Editing a minibinder against a DUF2384 domain-containing protein

The target is a DUF2384 domain-containing protein from Chromatiales.

Target sequence: MTLAVATNNASKDKAMVLAKALFNAGRGLGLSQTLIGRIVGKNRSTITRSGVDPESQNGQLALLLVRCYRSLYALMDGNEEQMKHWMHTPNRHTGGIPAEQMLSVAGLVHVYDYLEAIRGKV

Starting binder: MSELQKLLQSIYDRAEEALKNKDPDKTIELFQEFHKALRENPGESGTEKLKAQMKKLQREHIREATIDDQ

Computed backbone of the complex, before any changes:
């Protein structure tokens, strides 16, 4: 019989998996762990120790960042140099520097929406 | 079928022209039309070359968005 303890362990595992994906995405995008913490609203040391619950508000922001990484990775054939350049260069389509735009929730959503629109999501 | 291939080719050609004309809104619209046509015709064969071409065009579009250090 599945117990509440087993359910909590699965939730902790998902939180740690998301944290690992988040830091991997940050590395590929050229974002420091401190900056990632500012974007998702959770201190980097807390993310390392406790992970990020995918169902939390911080987790939803983390998922958006990870999806931005995956979309950009696909669009640039995994060329991390080009991905980092894109993230840190003024962008006439998004209206700013994507890495700086992501510091607000509205900016993170805007960058996410832009990348998804290019991939043909309607 | 060759009709789907003709449709996808037409969408690709228009997307390539829109990109050349520096019209990013039209270019994205045509990316979305391309994916809609694929979604509405699942399992159709003979589309892999056009899919690869469109992916290259999407990559060119995203690279053109960046502004030089001017």

All structures and changes in binding described here come from a model's prediction of each variant's interface, and none is measured.

Round 1. R59K+E64A edits the binder's third helix. R59 rests on target L75 and M76 and forms a salt bridge with D77, while E64 hydrogen-bonds through its backbone to target R92. Predicted affinity rises, and the pair enters the template, the design on which further edits are made. K59 keeps M76 and D77 but leaves L75, and A64 keeps the backbone bond. These similar contacts do not explain the gain.

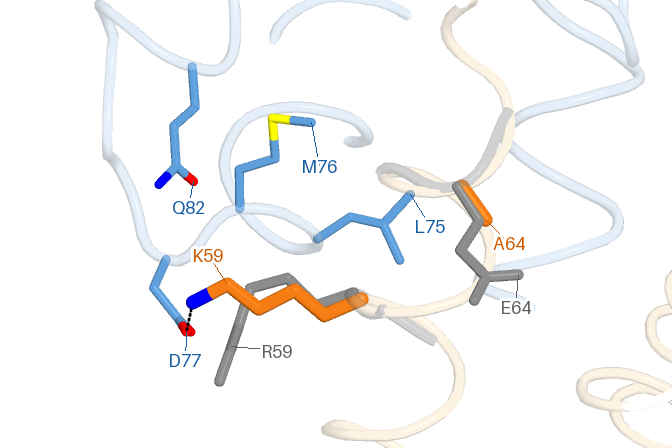
R59K+E64A near target L75, M76, D77 and Q82, with old side chains gray, new ones orange and target residues blue. In every panel, a dashed line is a polar contact in that particular model; only those that persist from model to model count as bonds in the text.

Round 2. R63Y+Q70V replaces an arginine that grazes target M76 and Q82 and a tail glutamine with no stable partner. The variant ranks about level with the template, which stays. Y63 settles against both target residues, V70 finds no partner, and binder I62 loses a backbone hydrogen bond to target W86. Extra packing evidently need not improve a design.

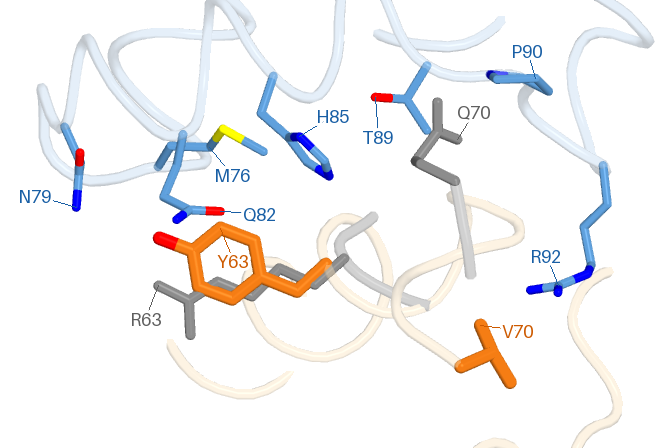
R63Y+Q70V with target M76, Q82, H85 and nearby residues.

Round 3. In K55R+Q70N, the outgoing K55 hydrogen-bonds to the backbone of target A74, and Q70 is free. Predicted affinity holds steady, so neither edit is kept. R55 makes no lasting contact, whereas N70 touches and hydrogen-bonds to target H85. The loss and gain may cancel, or both may matter little.

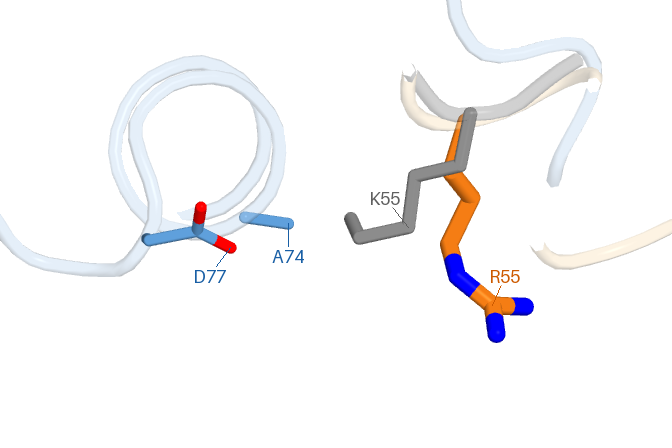
K55R beside target A74 and D77.

Round 4. Q32M+T66F alters Q32, which brushes target A117 from the second helix, and T66, which sits against target W86 and T89. The pair is predicted to destabilize the complex severely and is dropped. M32 packs against A117 and F66 adds target H85, but binder I28 leaves target I118, and the hydrogen bonds from K55 and I62 disappear. The larger side chains may push the helices out of place.

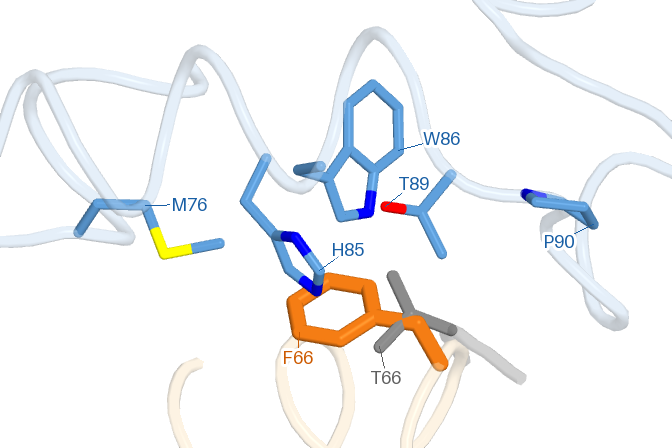
T66F among target H85, W86 and T89.

Round 5. E16K+I62M pairs a first-helix position away from the target with I62, which lies on target L75, M76 and W86 and bonds to W86 through its backbone. This is computed to be favorable and becomes the template. M62 gives up that bond but extends its packing to target L115 and I118, and binder K59 gains a hydrogen bond to target Q82. Flexible methionine probably fills this hydrophobic pocket better than branched isoleucine, although K16, still without contacts, may contribute.

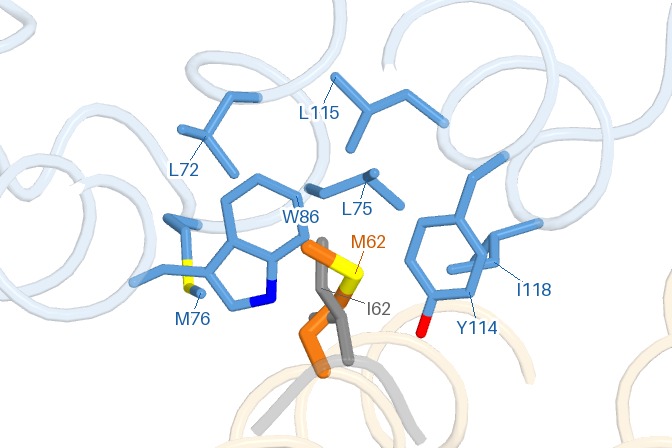
I62M with target L75, M76, W86, L115 and I118.

Round 6. K59L+M62Y replaces the lysine touching target M76 and Q82 and the methionine in the pocket. The variant ranks far lower and is discarded. The model finds no reliable binding arrangement, so there are no new contacts to read. A rigid tyrosine may not fit the pocket, and leucine cannot hydrogen-bond to Q82, but the effects cannot be separated.

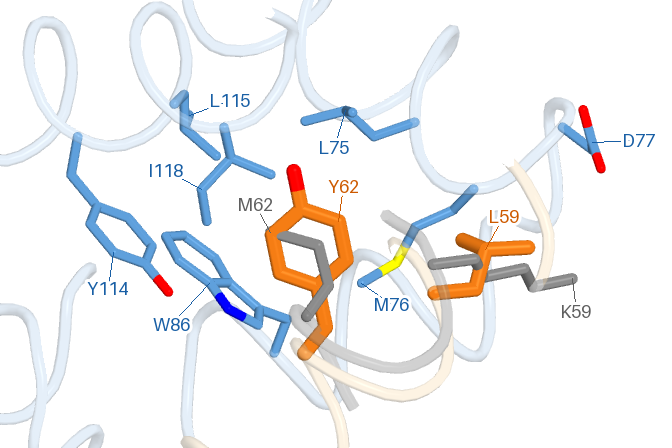
K59L+M62Y with target L75, M76, D77 and W86.

Round 7. M62W+A65L changes the pocket residue along with A65, which lies against target H93 and shares a backbone hydrogen bond with R92. Predicted affinity falls sharply, and the template stands. Again the binder cannot be placed with confidence. Both edits add bulk, and together with round 6 this suggests that the pocket has little room for a large ring.

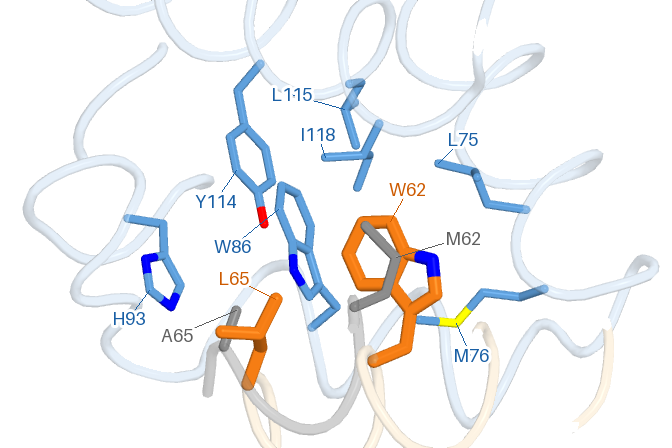
M62W+A65L with target W86, H93, L115 and I118.

Round 8. A65Y+D68R edits the alanine beside target R92 and H93, plus a tail aspartate that hydrogen-bonds to target H85. The pair is expected to hurt greatly and is set aside. Y65 keeps the alanine's contacts, yet binder H61 leaves target H93, binder T66 leaves target W86, and R68 has no partner. Tyrosine may crowd its neighbors, and arginine may be repelled by target R92.

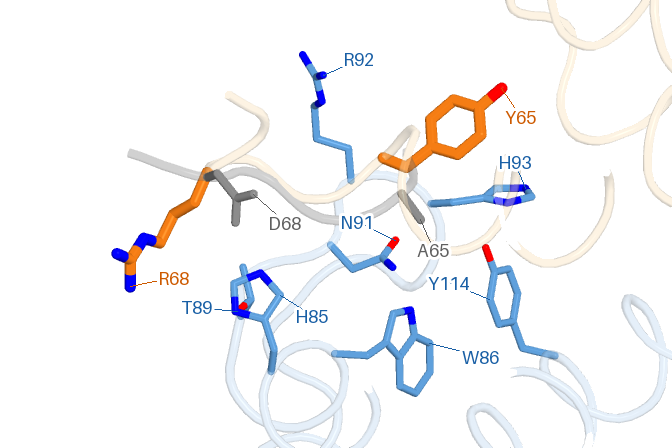
A65Y+D68R near target H85, W86, R92 and H93.

Round 9. K59R+T66E swaps the lysine on target M76 and Q82 and the threonine on target W86 and T89. The result is computed to be neutral and is not adopted. R59 forms a salt bridge with target D77 and bonds to the L75 backbone. E66 trades W86 for a hydrogen bond to H85, while binder D68 loses its own bond to that histidine. The polar contacts seem merely rearranged.

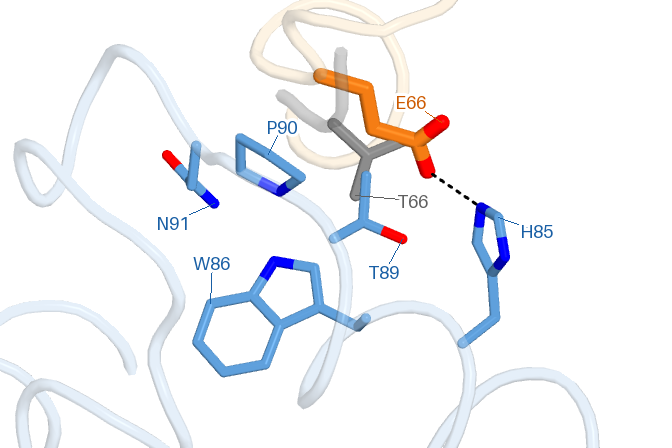
T66E beside target H85, W86 and T89.

Round 10. Q32F+I67L alters the glutamine near target A117 and the tail's I67, which lies on target P90 and R92 and bonds to P90 backbone to backbone. Predicted affinity falls steeply, leaving the template in place. F32 reaches target V122, but L67 loses its hold, and binder A64 and A65 lose their backbone bonds to R92. Disruption along this target loop is a likely cause, despite a new salt bridge from binder D68 to R92.

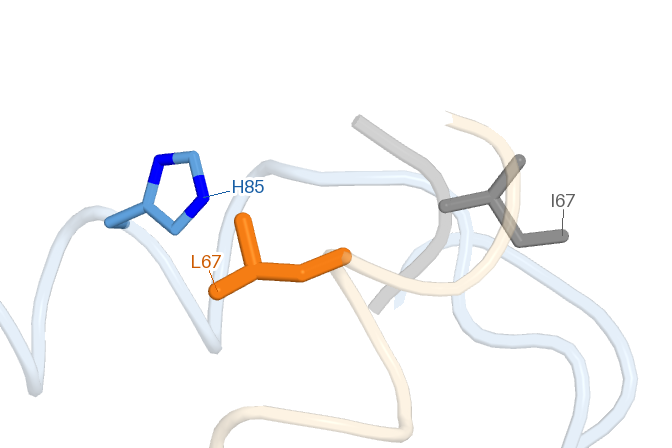
I67L and target H85, with the old binder superimposed on the new pose.

Round 11. Q32L+K59F replaces the glutamine skimming target A117 and the lysine that touches target M76 and bonds to Q82. The variant ranks lower and is not retained. L32 packs against target A117, G120 and V122, and F59 against M76 and Q82, without the hydrogen bond. Hydrophobic contact may be a poor substitute for polar groups at these edges of the site.

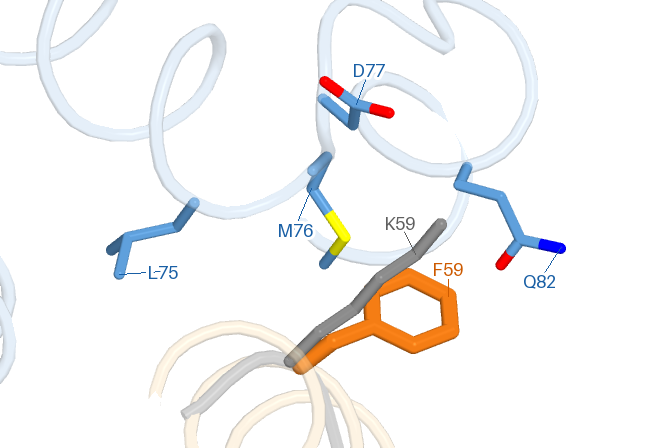
K59F with target L75, M76, D77 and Q82.

Round 12. I28N+H35M edits the second helix, where I28 covers target A117 and I118, and H35 lies along target R119 and G120, bonding to the R119 backbone. This is computed to be highly unfavorable and is dropped. N28 only skims the surface, M35 keeps just G120, and binder H61 loses a hydrogen bond to target Y114. Polar asparagine probably covers this hydrophobic patch poorly, though M35 may share the blame.

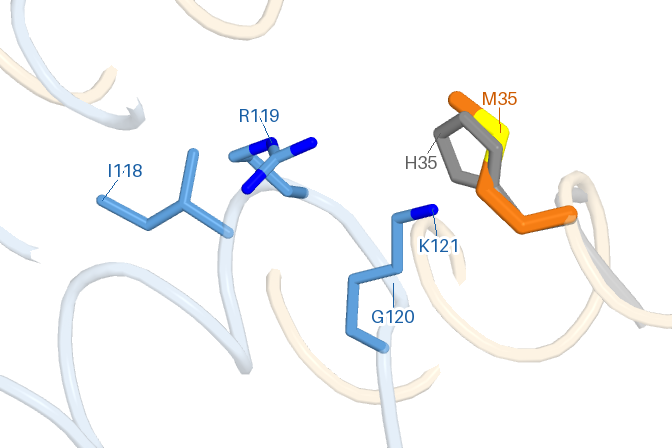
H35M beside target I118, R119, G120 and K121.

Round 13. F31H+Q32L changes F31, which presses on target I118, and its neighbor near target A117. The pair is expected to hurt badly, so the template stays. No trustworthy complex emerges. Since L32 still allowed a defined interface in round 11, suspicion falls on the more polar histidine facing I118.

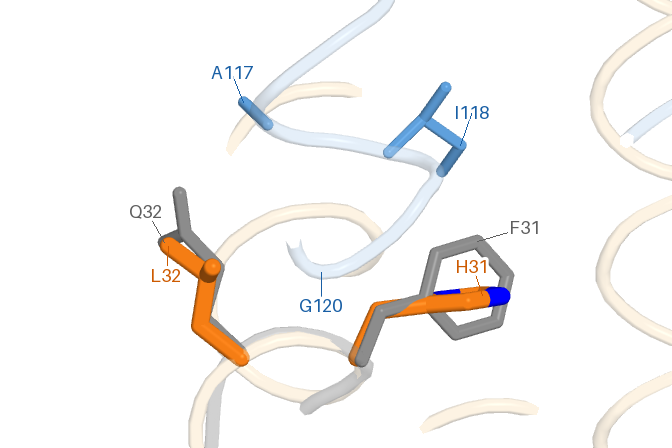
F31H+Q32L with target A117, I118 and G120.

Round 14. A64D+D68T replaces A64, whose backbone bonds to target R92, and D68, which bonds to target H85. Predicted affinity falls, and the edits are left behind. D64 loses its contact and T68 only grazes H85. The missing hydrogen bonds may account for this, and aspartate's low helix propensity could also unsettle the end of the third helix.

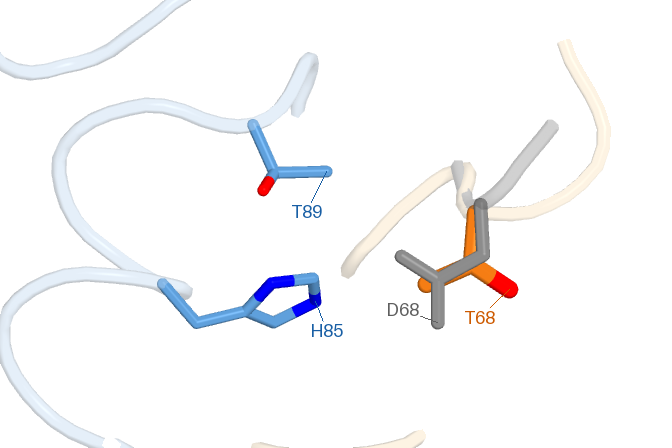
D68T near target H85 and T89.

Round 15. I28Q+F31E substitutes both hydrophobic residues that the second helix sets against target I118. The change is predicted to destabilize the complex greatly and is discarded. The model cannot settle on a bound arrangement. As in rounds 12 and 13, polar side chains seem ill suited here, probably because burying them costs hydrogen bonds to water.

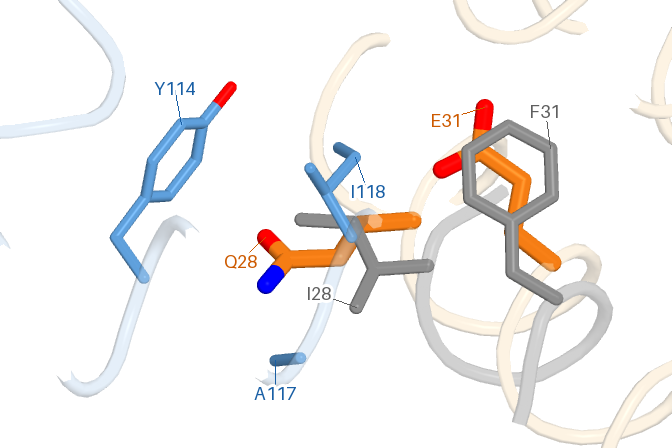
I28Q+F31E facing target Y114, A117 and I118.

Round 16. I67E+D68P edits the tail, where I67 holds target P90 and R92, and D68 bonds to target H85. The pair is expected to help and joins the template. E67 bonds through its backbone to R92, P68 barely reaches that arginine, and binder D69 now forms a salt bridge with it. Binder T66 also gains target N91, and binder H35 bonds to the target I118 backbone. Proline may steer the acidic tail toward R92, although neither edit is tested alone.

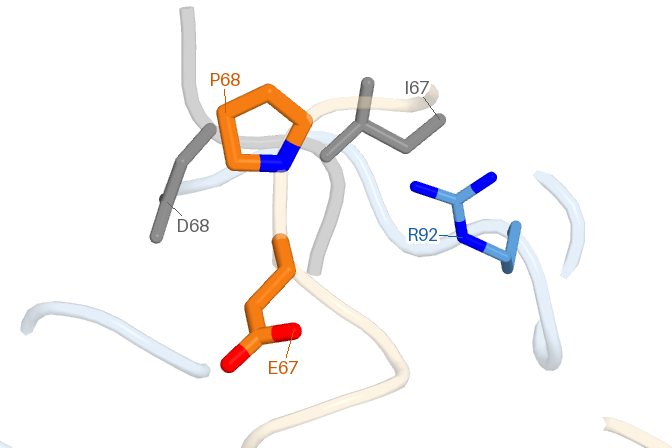
I67E+D68P at target R92, with the old binder superimposed on the new pose.

Round 17. H35F+K59W replaces H35, bonded to the backbone of target I118 and R119, and K59, which engages target M76, D77 and Q82. Predicted affinity is essentially unchanged, as is the template. F35 makes only faint contact, but binder R39 picks up a bond to the target G120 backbone. W59 loses the salt bridge while keeping M76 and the Q82 hydrogen bond. Position 59 apparently can do without a charge, perhaps when it still donates a hydrogen bond.

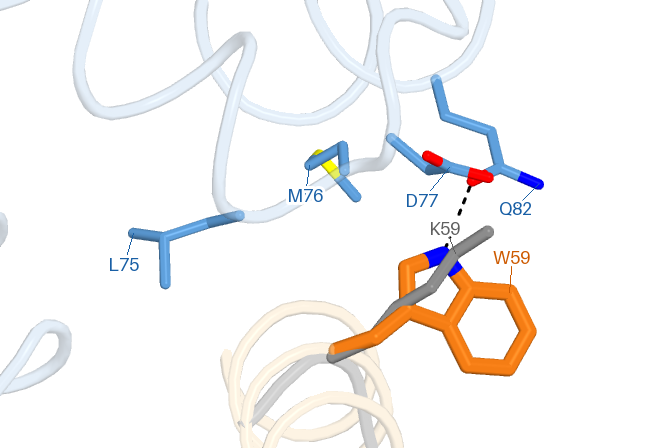
K59W with target L75, M76, D77 and Q82.

Round 18. E40D+Q58I changes a glutamate with no target partner and Q58, which touches target L75 and I118 and bonds to the I118 backbone. The variant ranks neither clearly higher nor lower and is not kept. D40 remains free, and I58 barely meets either target residue. Binder R39 again bonds to target G120, possibly offsetting the loss.

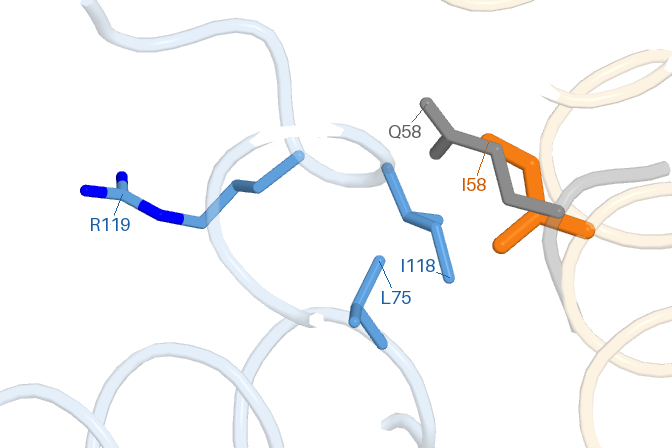
Q58I near target L75, I118 and R119.

Round 19. D25A+K49E alters residues in the second and third helices that have no lasting target contact. The pair is computed to make little difference, and the template stays. Neither new residue engages the target, which probably explains the result.

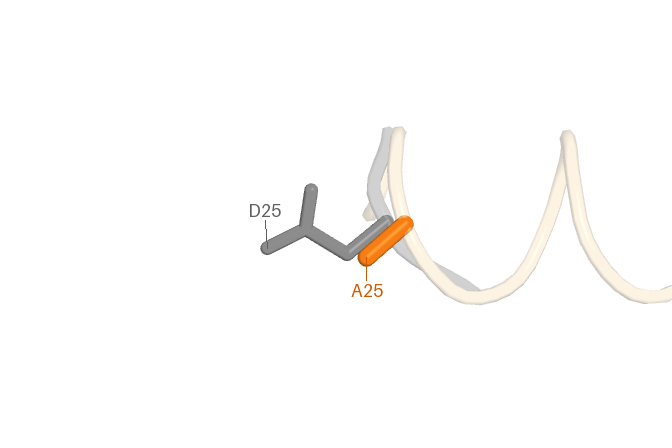
D25A, with no target residue near enough to be drawn.

The best design is the template from round 16, carrying E16K+R59K+I62M+E64A+I67E+D68P. It ranks far higher than the starting binder, and its interface is predicted with confidence.

Final binder: MSELQKLLQSIYDRAKEALKNKDPDKTIELFQEFHKALRENPGESGTEKLKAQMKKLQKEHMRAATEPDQ

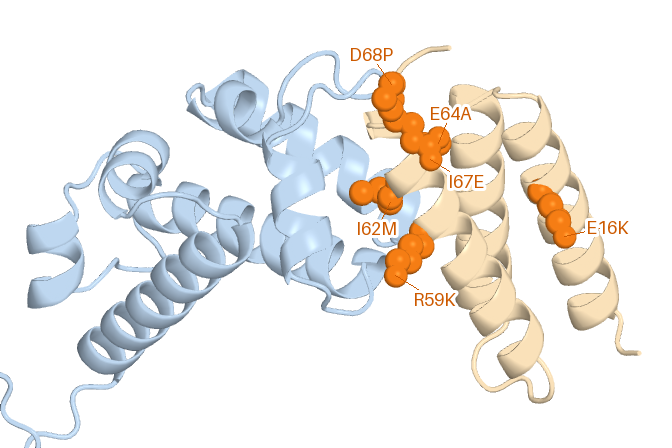
The final complex, with the target pale blue, the binder pale orange and side chains that differ from the start as orange spheres.

The predictions favor a hydrophobic center with polar edges, though paired edits leave each residue's share uncertain. Binder I28 and F31 should stay hydrophobic over target I118. Position 62 favors flexible methionine in the pocket of target L75, M76, W86 and L115, and variants with large rings there fare poorly.

Along the target loop, the predictions favor alanine at binder positions 64 and 65, backbone bonds to target R92, and an acidic Glu-Pro-Asp tail that brings binder D69 to that arginine. Binder position 66 accepts threonine or glutamate, and position 59 does best with a hydrogen-bond donor near target D77 and Q82. Binder H35, K55 and Q58 bond to the target backbone but appear replaceable. The changes to avoid are polar residues at binder 28 and 31, bulky ones at 65, large rings at 62 and 66, and probably hydrophobic replacements for Q32.